# Fitting a minibinder to an ASCH domain

This site poses a problem of mixed chemistry. Acidic and basic side chains lie among nonpolar patches and exposed backbone, so a binder must cover the greasy surface while compensating any polar group it takes away from water. The target is an ASCH domain-containing protein from Actinotalea, and the binder is an 81-residue helical miniprotein.

Target sequence: MTSDARSRPVAPHDEATARRMWDEYVAAHPGLPAEEPVVDHFGDSAGLADELLDLVLHGPKRATAALVVEFVESGEPLPRLGSHWVACDGDGGPRAILRSTELRLEVVFERFAVVWPPEHADGTEHADGGASGSTS

Starting binder sequence: MKLDFDLSNPEDVKILARLMAASSPPGSRSYRLFKEGKLSRKEMIERLRIRLKGVNEYGADAFKDELRIAKELADDFPDNQ

Modelled complex:
């Protein structure tokens, strides 16, 4: 019986839900630039996408890395400091918006913060002078 | 911490290849292409070498959970065909 989620491809991204999630984030953060985020997922299978995204939502995963050639081959723009992408689960469902907070090159090493939805957002110590994800 | 992988060691290649696939949205493309036979072994090794250099420069602590996952998945990695 095939029960191995690691062999299932990630379902197509739910672009409409990703757009709605982005619009909610932008509405909550006046002053963000009006550029569209990249919509993507971690890993190479539905099970791996779910597991890696779980580490982001409920665990300590705050970095990722790839090669410049991999961005070129995918047609995906390189991240920039402060740029965003929407991370989808294995069913293609958008679950978080990530913001690049540090980039280093030779390989594209990116640290990120979860900035949306609010229940997963980093830096949720309210009122203490630090707005999560807002700066520059 | 540094990852002390030896790319002449087939077991280390398997683990690092899975780490590549587990850690980034574009990074899974090289692993997928290699499994599908659409990326040569020579090109895959070169990409792994570049990746390893960058991860070690930054500190592998950023990828510790991915390393655990990568070790589990490396047992499924095809050796060659």
């Amino acid at each position: 019986m095939t029960s191995d989620a690691r062999s299932r491809p990630v379902a197509p991204h739910d672009e409409a839900t990703a757009r709605r999630m982005w619009d909610e984030y932008v509405a909550a953060h006046p002053g963000l630039p009006a550029e569209e985020p990249v919509v993507d997922h971690f890993g190479d299978s539905a099970g791996l996408a779910d597991e890696l995204l779980d580490l982001v939502l409920h665990g300590p995963k705050r970095a990722t890395a790839a090669l410049v050639v991999e961005f070129v081959e995918s047609g995906e723009p390189l991240p920039r400091l402060g740029s965003h992408w929407v991370a989808c689960d294995g069913d293609g469902g958008p679950r978080a918006i990530l913001r690049s907070t540090e980039l280093r090159l030779e390989v594209v090493f990116e640290r990120f913060a979860v900035v949306w939805p609010p229940e997963h957002a980093d830096g949720t110590e309210h009122a203490d002078g630090g707005a999560s994800g807002s700066t520059s | 911490m540094k990852l002390d992988f030896d790319l002449s060691n087939p077991e280390d290649v398997k683990i690092l290849a899975r780490l590549m696939a587990a850690s980034s949205p574009p990074g899974s493309r090289s692993y997928r292409l290699f499994k599908e036979g659409k990326l040569s072994r020579k090109e895959m090794i070169e990409r792994l070498r570049i990746r390893l250099k960058g991860v070690n420069e930054y500190g592998a602590d950023a990828f510790k959970d991915e390393l655990r996952i990568a070790k589990e998945l490396a047992d499924d990695f095809p050796d060659n065909q």

All structures and binding outcomes here come from computation, not measurement. Each candidate is compared with the baseline, the best design up to that point. Replacements are always in the binder, and residues of the other chain are marked as the target's.

## 1. Met20Tyr

Met20, in the binder's first helix, only grazes target Glu70. With tyrosine here, the candidate ranks about level with the baseline and is set aside. The ring rests against Glu70, while binder Arg47 loses contact with target Val69, so one contact may simply offset the other.

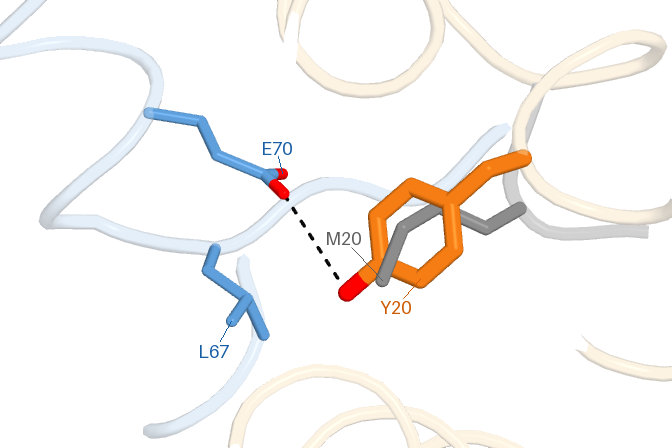
Met20Tyr near target Leu67 and Glu70, with the old side chain gray, the new one orange and target residues blue. In every panel, a dashed line is a polar contact in that particular model; the description keeps to bonds found in a majority of the models.

## 2. Ala22Phe and Ser23Trp

In the first helix, Ala22 touches target Leu52, and the backbone of Ser23 hydrogen-bonds to target Lys61 and Thr64. Predicted binding is essentially unchanged, and neither replacement is kept. Phe22 still meets Leu52, while Trp23 lies against target Ala65 without the former hydrogen bonds. Added nonpolar contact may be balancing lost polar contact.

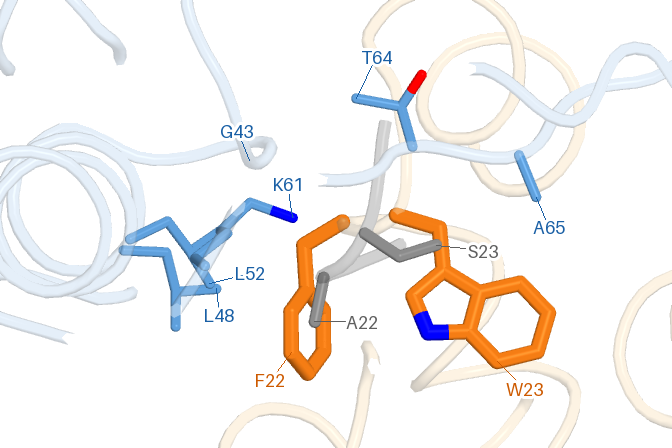
Ala22Phe and Ser23Trp with target Leu52, Lys61, Thr64 and Ala65.

## 3. Arg29Leu

Arg29, in the second helix, leans on target Ser74 and makes no salt bridge. The replacement brings a predicted gain and enters the baseline. Leu29 contacts both Ser74 and target Glu73, and the backbone of binder Ser23 gains a hydrogen bond to that of target Gly43. Leucine probably covers this stretch of target helix at less cost than a long, flexible side chain with an unpaired charge.

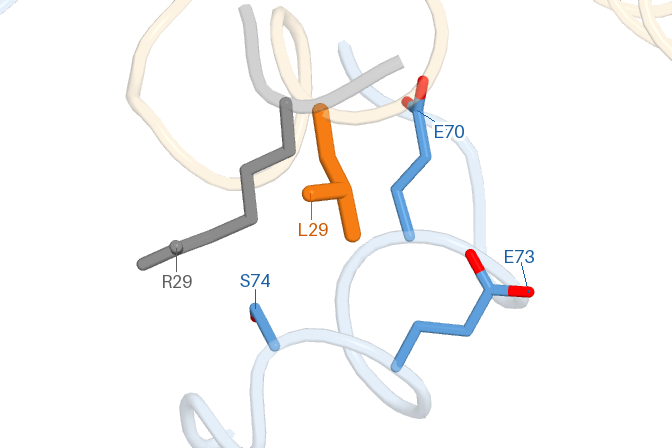
Arg29Leu beside target Glu70, Glu73 and Ser74.

## 4. Ile50Ser and Gly54Glu

Both positions are in the third helix, where Ile50 rests on target Leu67 and Gly54 just reaches target Val107. The ranking hardly moves, so the baseline stands. Ser50 keeps the Leu67 contact, and Glu54 meets Val107 and target Ala65 while hydrogen-bonding to the backbone of target Ala66. Binder Tyr58, however, loses its hydrogen bond to the backbone of target Leu105. Gains and losses may cancel.

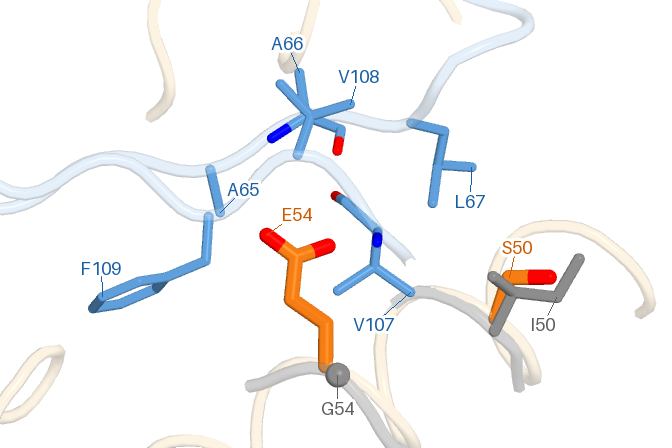
Ile50Ser and Gly54Glu with target Ala65, Ala66, Leu67 and Val107.

## 5. Glu72Gln

Glu72, in the fourth helix, has no persistent contact with the target in this baseline. Removing its charge gives neither a predicted gain nor a loss, and glutamate stays. Gln72 is equally unengaged, which likely explains the indifference.

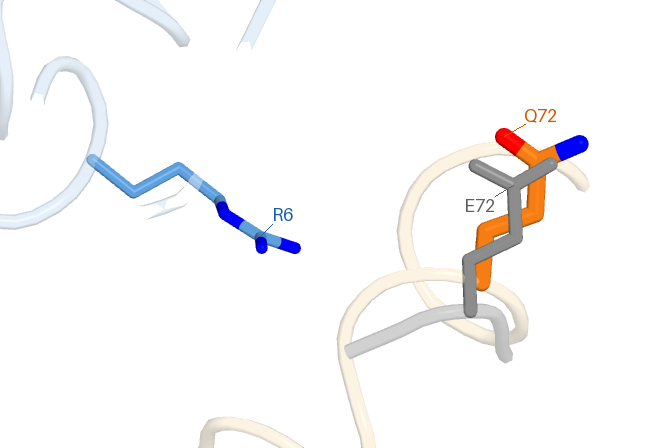
Glu72Gln near target Arg6.

## 6. Arg47Glu

From the third helix, Arg47 lies along target Leu67 and Val69 and forms a salt bridge with target Glu73. Reversing the charge causes a large predicted loss, and the candidate is dropped. The modelled complex is too uncertain for new contacts to be read. A plausible cause is that a carboxylate both forfeits the salt bridge and is repelled by target Glu70 and Glu73.

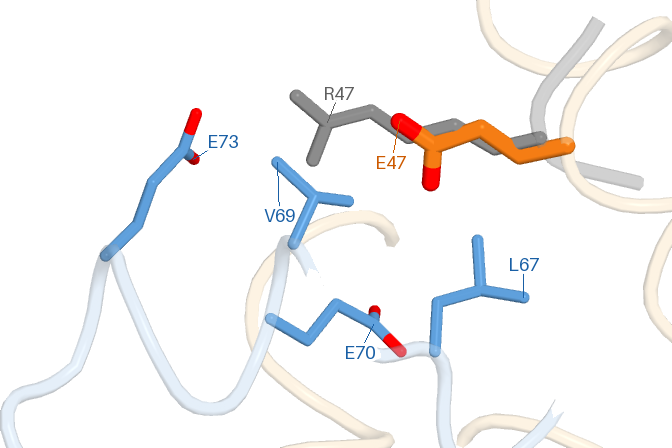
Arg47Glu with target Leu67, Val69, Glu70 and Glu73.

## 7. Glu66Gln

Glu66, in the fourth helix, lies against target Lys61 and forms a salt bridge with it. The amide version is a comparable predicted binder and is not adopted. Gln66 hydrogen-bonds to Lys61 and touches target Leu52. At this side-chain length, those contacts appear to make up for the missing charge.

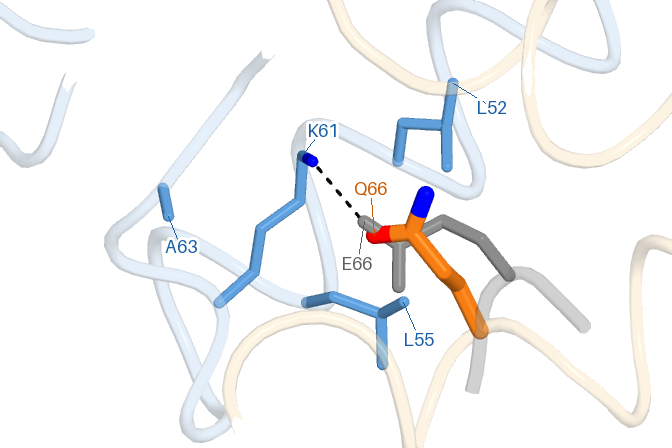
Glu66Gln near target Leu52, Leu55 and Lys61.

## 8. Glu66Asp

This replacement shortens the same partner of target Lys61 by one methylene and preserves its charge. The candidate ranks higher and becomes the baseline. Asp66 makes the same contact and salt bridge, so the contacts alone do not explain the gain. Perhaps the shorter side chain gives up less freedom of motion when it pairs with lysine.

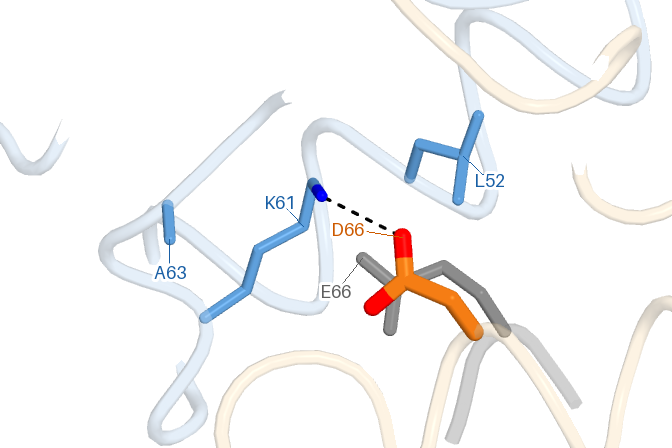
Glu66Asp with target Leu52, Lys61 and Ala63.

## 9. Leu33Tyr and Phe63Asn

Leu33, in the second helix, brushes target Glu73, while Phe63, in the fourth, covers target Ala63, Thr64 and Phe109. Predicted binding is weaker, and the pair is discarded. Tyr33 settles against Glu73, but Asn63 retains only a faint contact with Ala63. Uncovering a largely nonpolar patch is the likelier cause, although neither replacement is tested alone.

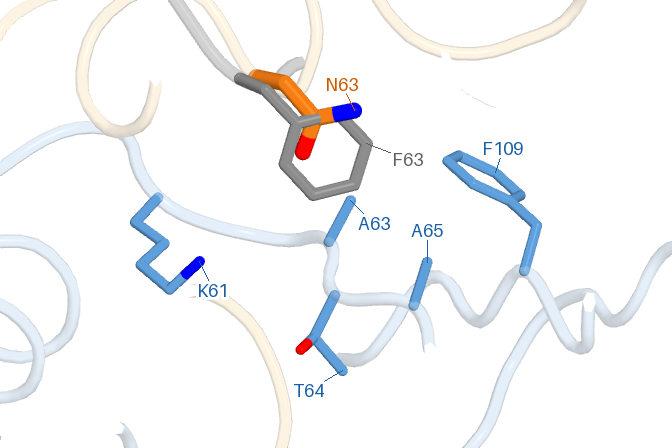
Phe63Asn with target Ala63, Thr64, Ala65 and Phe109.

## 10. Arg47Gln

Here a neutral amide replaces the arginine that spans target Leu67 and Val69 and pairs with target Glu73. The result is a poorer predicted binder, so arginine remains. Gln47 keeps only the Leu67 contact, and a new salt bridge from binder Arg51 to target Glu70 evidently falls short of compensating. Removing the charge costs less than reversing it, which suggests that position 47 favors a positive side chain with long reach.

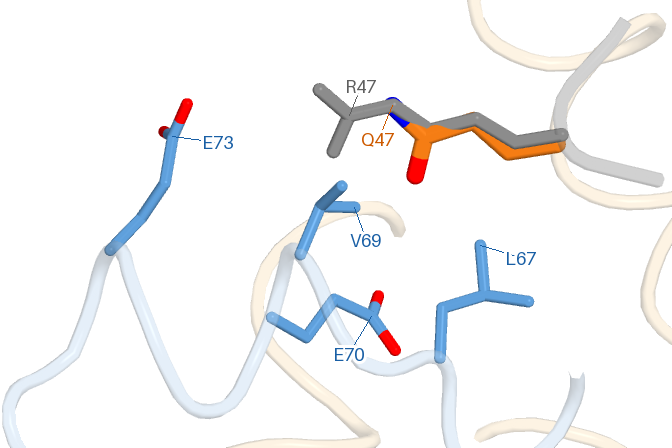
Arg47Gln beside target Leu67, Val69, Glu70 and Glu73.

## 11. Leu73Asp

Binder Leu73, in the fourth helix, touches target Arg6 and Leu48. Aspartate leaves the ranking much as it was and is not carried forward. Asp73 gives up Leu48 but forms a salt bridge with Arg6. Nonpolar contact and charge pairing seem to be worth about the same here.

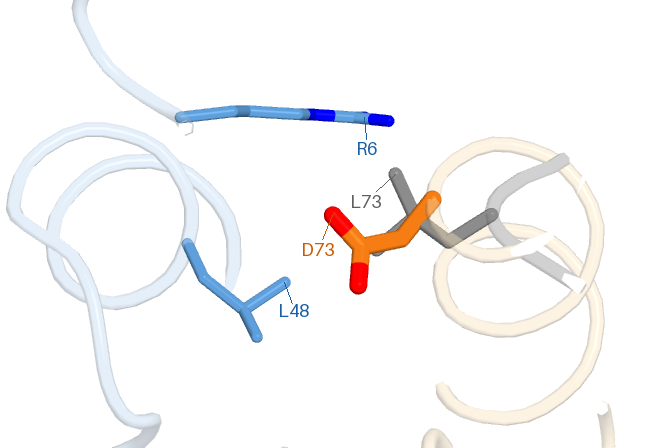
Leu73Asp with target Arg6 and Leu48.

## 12. Asp66Asn

Asp66 holds the salt bridge to target Lys61, and asparagine offers nearly the same shape without the charge. The replacement is predicted to destabilize the complex and is rejected. Asn66 makes only a hydrogen bond to Lys61. Unlike the longer glutamine, it gains no contact with target Leu52, which may be why losing the charge matters this time.

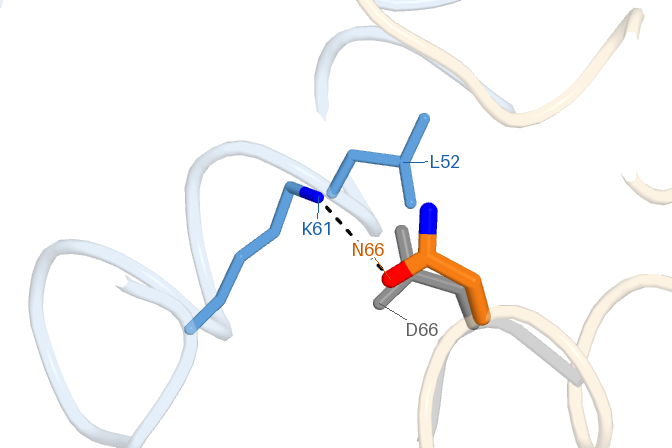
Asp66Asn near target Leu52 and Lys61.

## 13. Arg51Tyr

Arg51, in the third helix, contacts target Ala65 and hydrogen-bonds to its backbone. Predicted binding is stronger with tyrosine, which joins the baseline. Tyr51 rests on Ala65 without that hydrogen bond, and binder Ser23 now pairs with the Ala65 backbone instead of target Gly43. Binder Met20 and Ser24 also gain contact with target Leu67 and Ala66, respectively, though other contacts lapse. The ring may suit this nonpolar strand while freeing its backbone for a different partner.

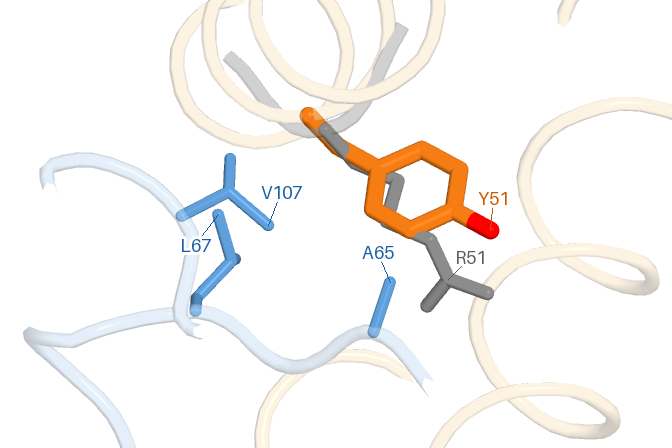
Arg51Tyr with target Ala65, Leu67 and Val107.

## 14. Phe63Leu and Asp75Ala

In the fourth helix, Phe63 now covers target Ala63, Thr64, Ala65 and Phe109, while Asp75 has no lasting target contact. Together the replacements are predicted to stabilize the complex, and both are kept. Leu63 retains all these partners except Ala65, Ala75 stays clear of the target, and the backbone of binder Tyr58 gains a hydrogen bond to target Arg111. Leucine may fit more comfortably, or alanine may steady the helix, but the credit cannot be divided.

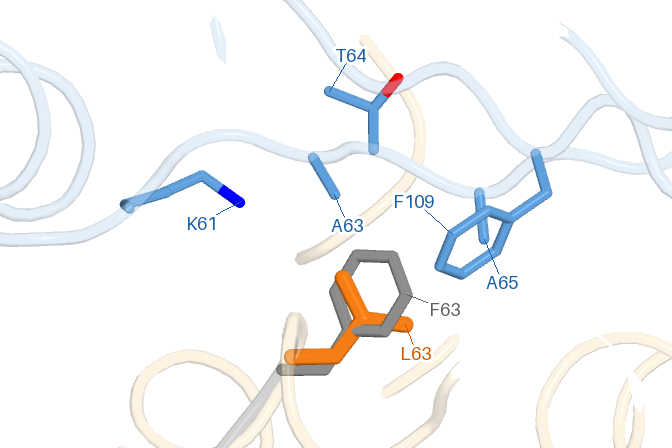
Phe63Leu with target Ala63, Thr64, Ala65 and Phe109.

## 15. Leu29Tyr

In the current baseline, Leu29 lies against target Glu70 and Glu73, and its backbone hydrogen-bonds to Glu70. The tyrosine candidate ranks lower, and leucine is retained. Tyr29 touches Glu73 and target Ser74 but loses its hold on Glu70. Since leucine outranks both arginine and tyrosine, a compact nonpolar side chain seems to fit best.

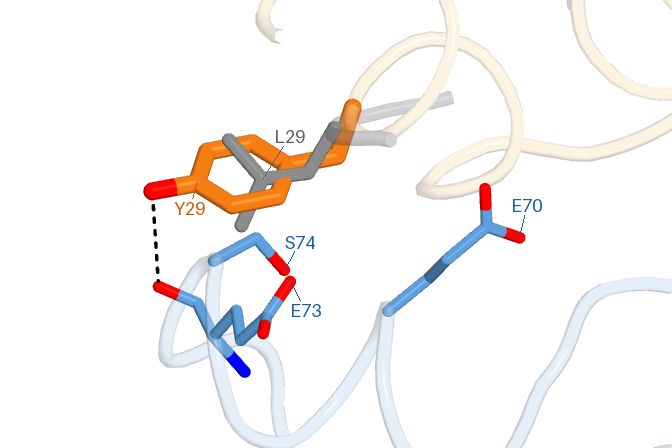
Leu29Tyr beside target Glu70, Glu73 and Ser74.

## 16. Asp76Asn

Asp76, at the end of the fourth helix, has only marginal contact with target Thr2 and Arg6. There is no clear change in predicted binding, and the baseline holds. Asn76 has no stable target partner, and a salt bridge that binder Glu72 makes to Arg6 in this baseline disappears. This edge of the interface probably contributes little.

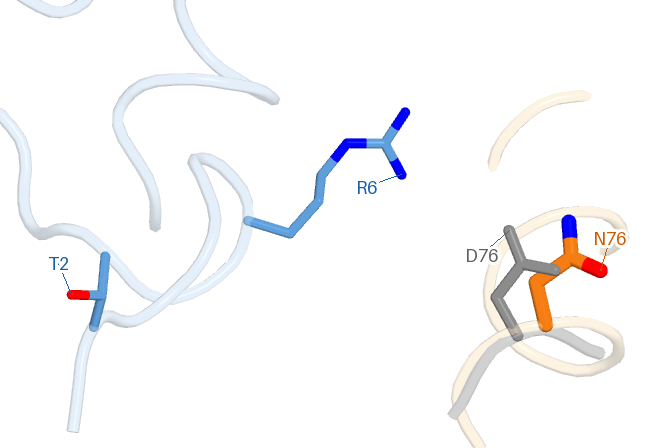
Asp76Asn near target Thr2 and Arg6.

## 17. Ser24Pro and Pro25Ser

In the loop after the first helix, Ser24 hydrogen-bonds to the backbone of target Ala65 and touches target Ala66, while Pro25 nestles against target Phe42, Thr64 and Trp85. Exchanging them gives a predicted loss, so the original order stays. Pro24 takes over Thr64 and Trp85, and Ser25 hydrogen-bonds to target Asp40 and His41, but the hydrogen bonds from positions 23 and 24 to the Ala65 backbone are gone. Moving the rigid proline probably reshapes the loop, though neither replacement is isolated.

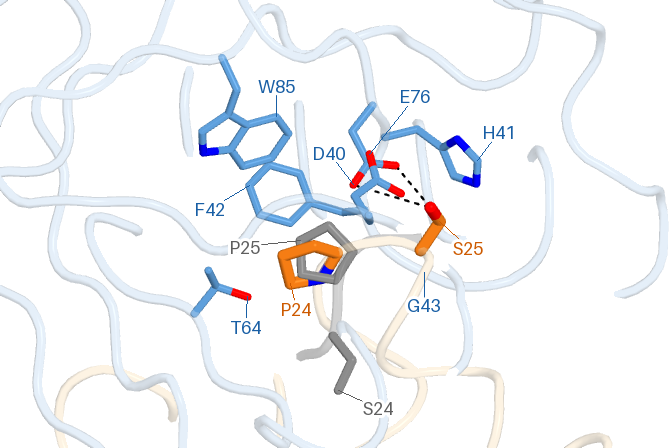
Ser24Pro and Pro25Ser with target Asp40, His41, Phe42, Thr64 and Trp85.

## 18. Ser23Tyr

Ser23 now hydrogen-bonds to the backbone of target Ala65 through both its own backbone and its hydroxyl. With tyrosine the candidate ranks far lower and is discarded. Tyr23 spreads across target Thr64, Ala65, Ala66 and Phe71 and hydrogen-bonds to target Gly43 and Glu110. Yet the bonds to Ala65 vanish, and binder Pro25 leaves target Phe42 and Thr64.

Size alone is an unlikely explanation, since tryptophan was tolerated here alongside Ala22Phe. That earlier baseline lacked Ser23's pairing with Ala65, so the ring probably disrupts an arrangement that has since become important.

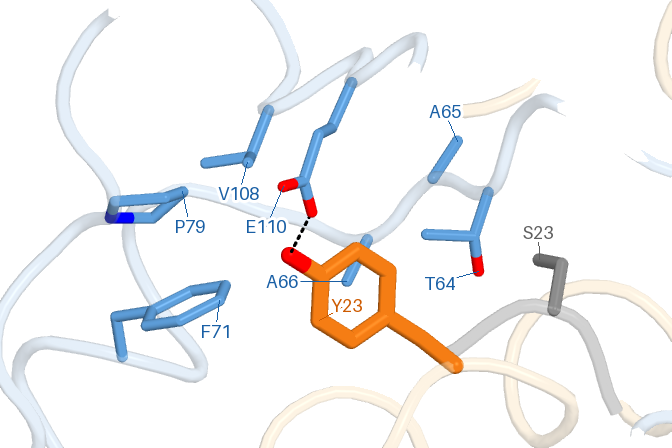
Ser23Tyr with target Thr64, Ala65, Ala66, Phe71 and Glu110.

## 19. Ala62Tyr

Ala62, in the fourth helix, skims target Ala63, Phe109 and Arg111. The candidate is about as good a predicted binder as the baseline, which is retained. Tyr62 makes fuller contact with these residues and hydrogen-bonds to Arg111, but binder Tyr58 loses its own bond to that arginine. The replacement appears mainly to trade one partner for another.

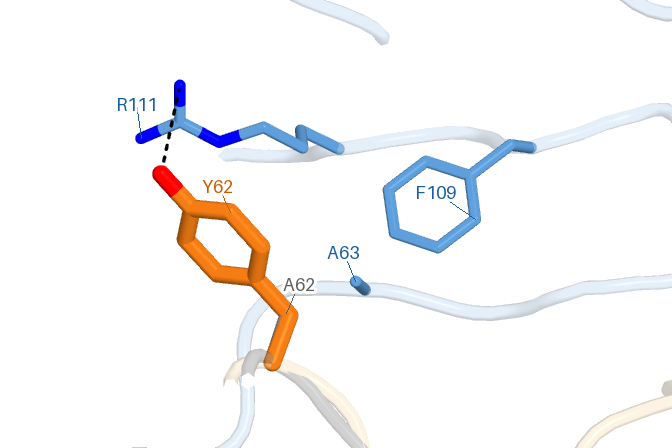
Ala62Tyr with target Ala63, Phe109 and Arg111.

## What this target wants from a binder

The best design is candidate 14, which carries Arg29Leu, Arg51Tyr, Phe63Leu, Glu66Asp and Asp75Ala. It ranks far higher than the starting design, and its interface is predicted with confidence.

Final binder sequence: MKLDFDLSNPEDVKILARLMAASSPPGSLSYRLFKEGKLSRKEMIERLRIYLKGVNEYGADALKDDLRIAKELAADFPDNQ

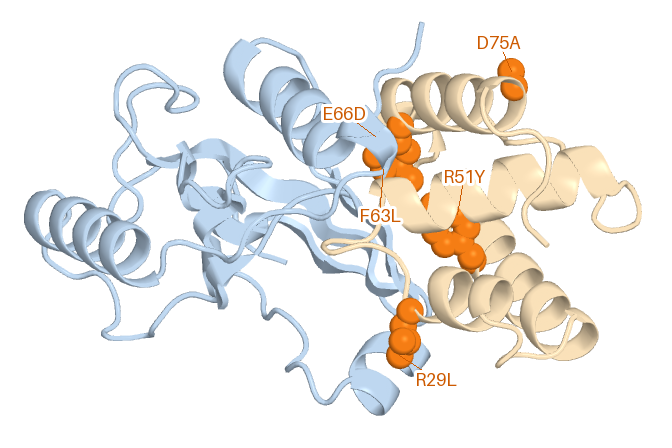
The final complex, with the target pale blue, the binder pale orange and the side chains that differ from the start as orange spheres.

The predictions favor well-placed charges at binder positions 47 and 66: arginine reaching over target Leu67 and Val69 to Glu73, and a short acidic side chain paired with target Lys61. They also favor leucine at 29 against the target's acidic helix, tyrosine at 51 over target Ala65 and, on evidence from paired replacements only, a nonpolar residue at 63 beside target Phe109. Binder Tyr58, never varied, adds contact with target Arg104, Leu105 and Phe109.

Binder Ser23, Ser24 and Pro25 appear to work as a unit, with the serines bonding to the target's Ala65 backbone and the proline meeting target Phe42 and Trp85. The predictions argue against shifting that proline, placing tyrosine at 23 or 29, removing or reversing the charge at 47, and using asparagine at 66. The tested replacements at 20, 62, 72, 73 and 76 make little difference, and added bulk offers no predicted benefit where it merely displaces an existing contact.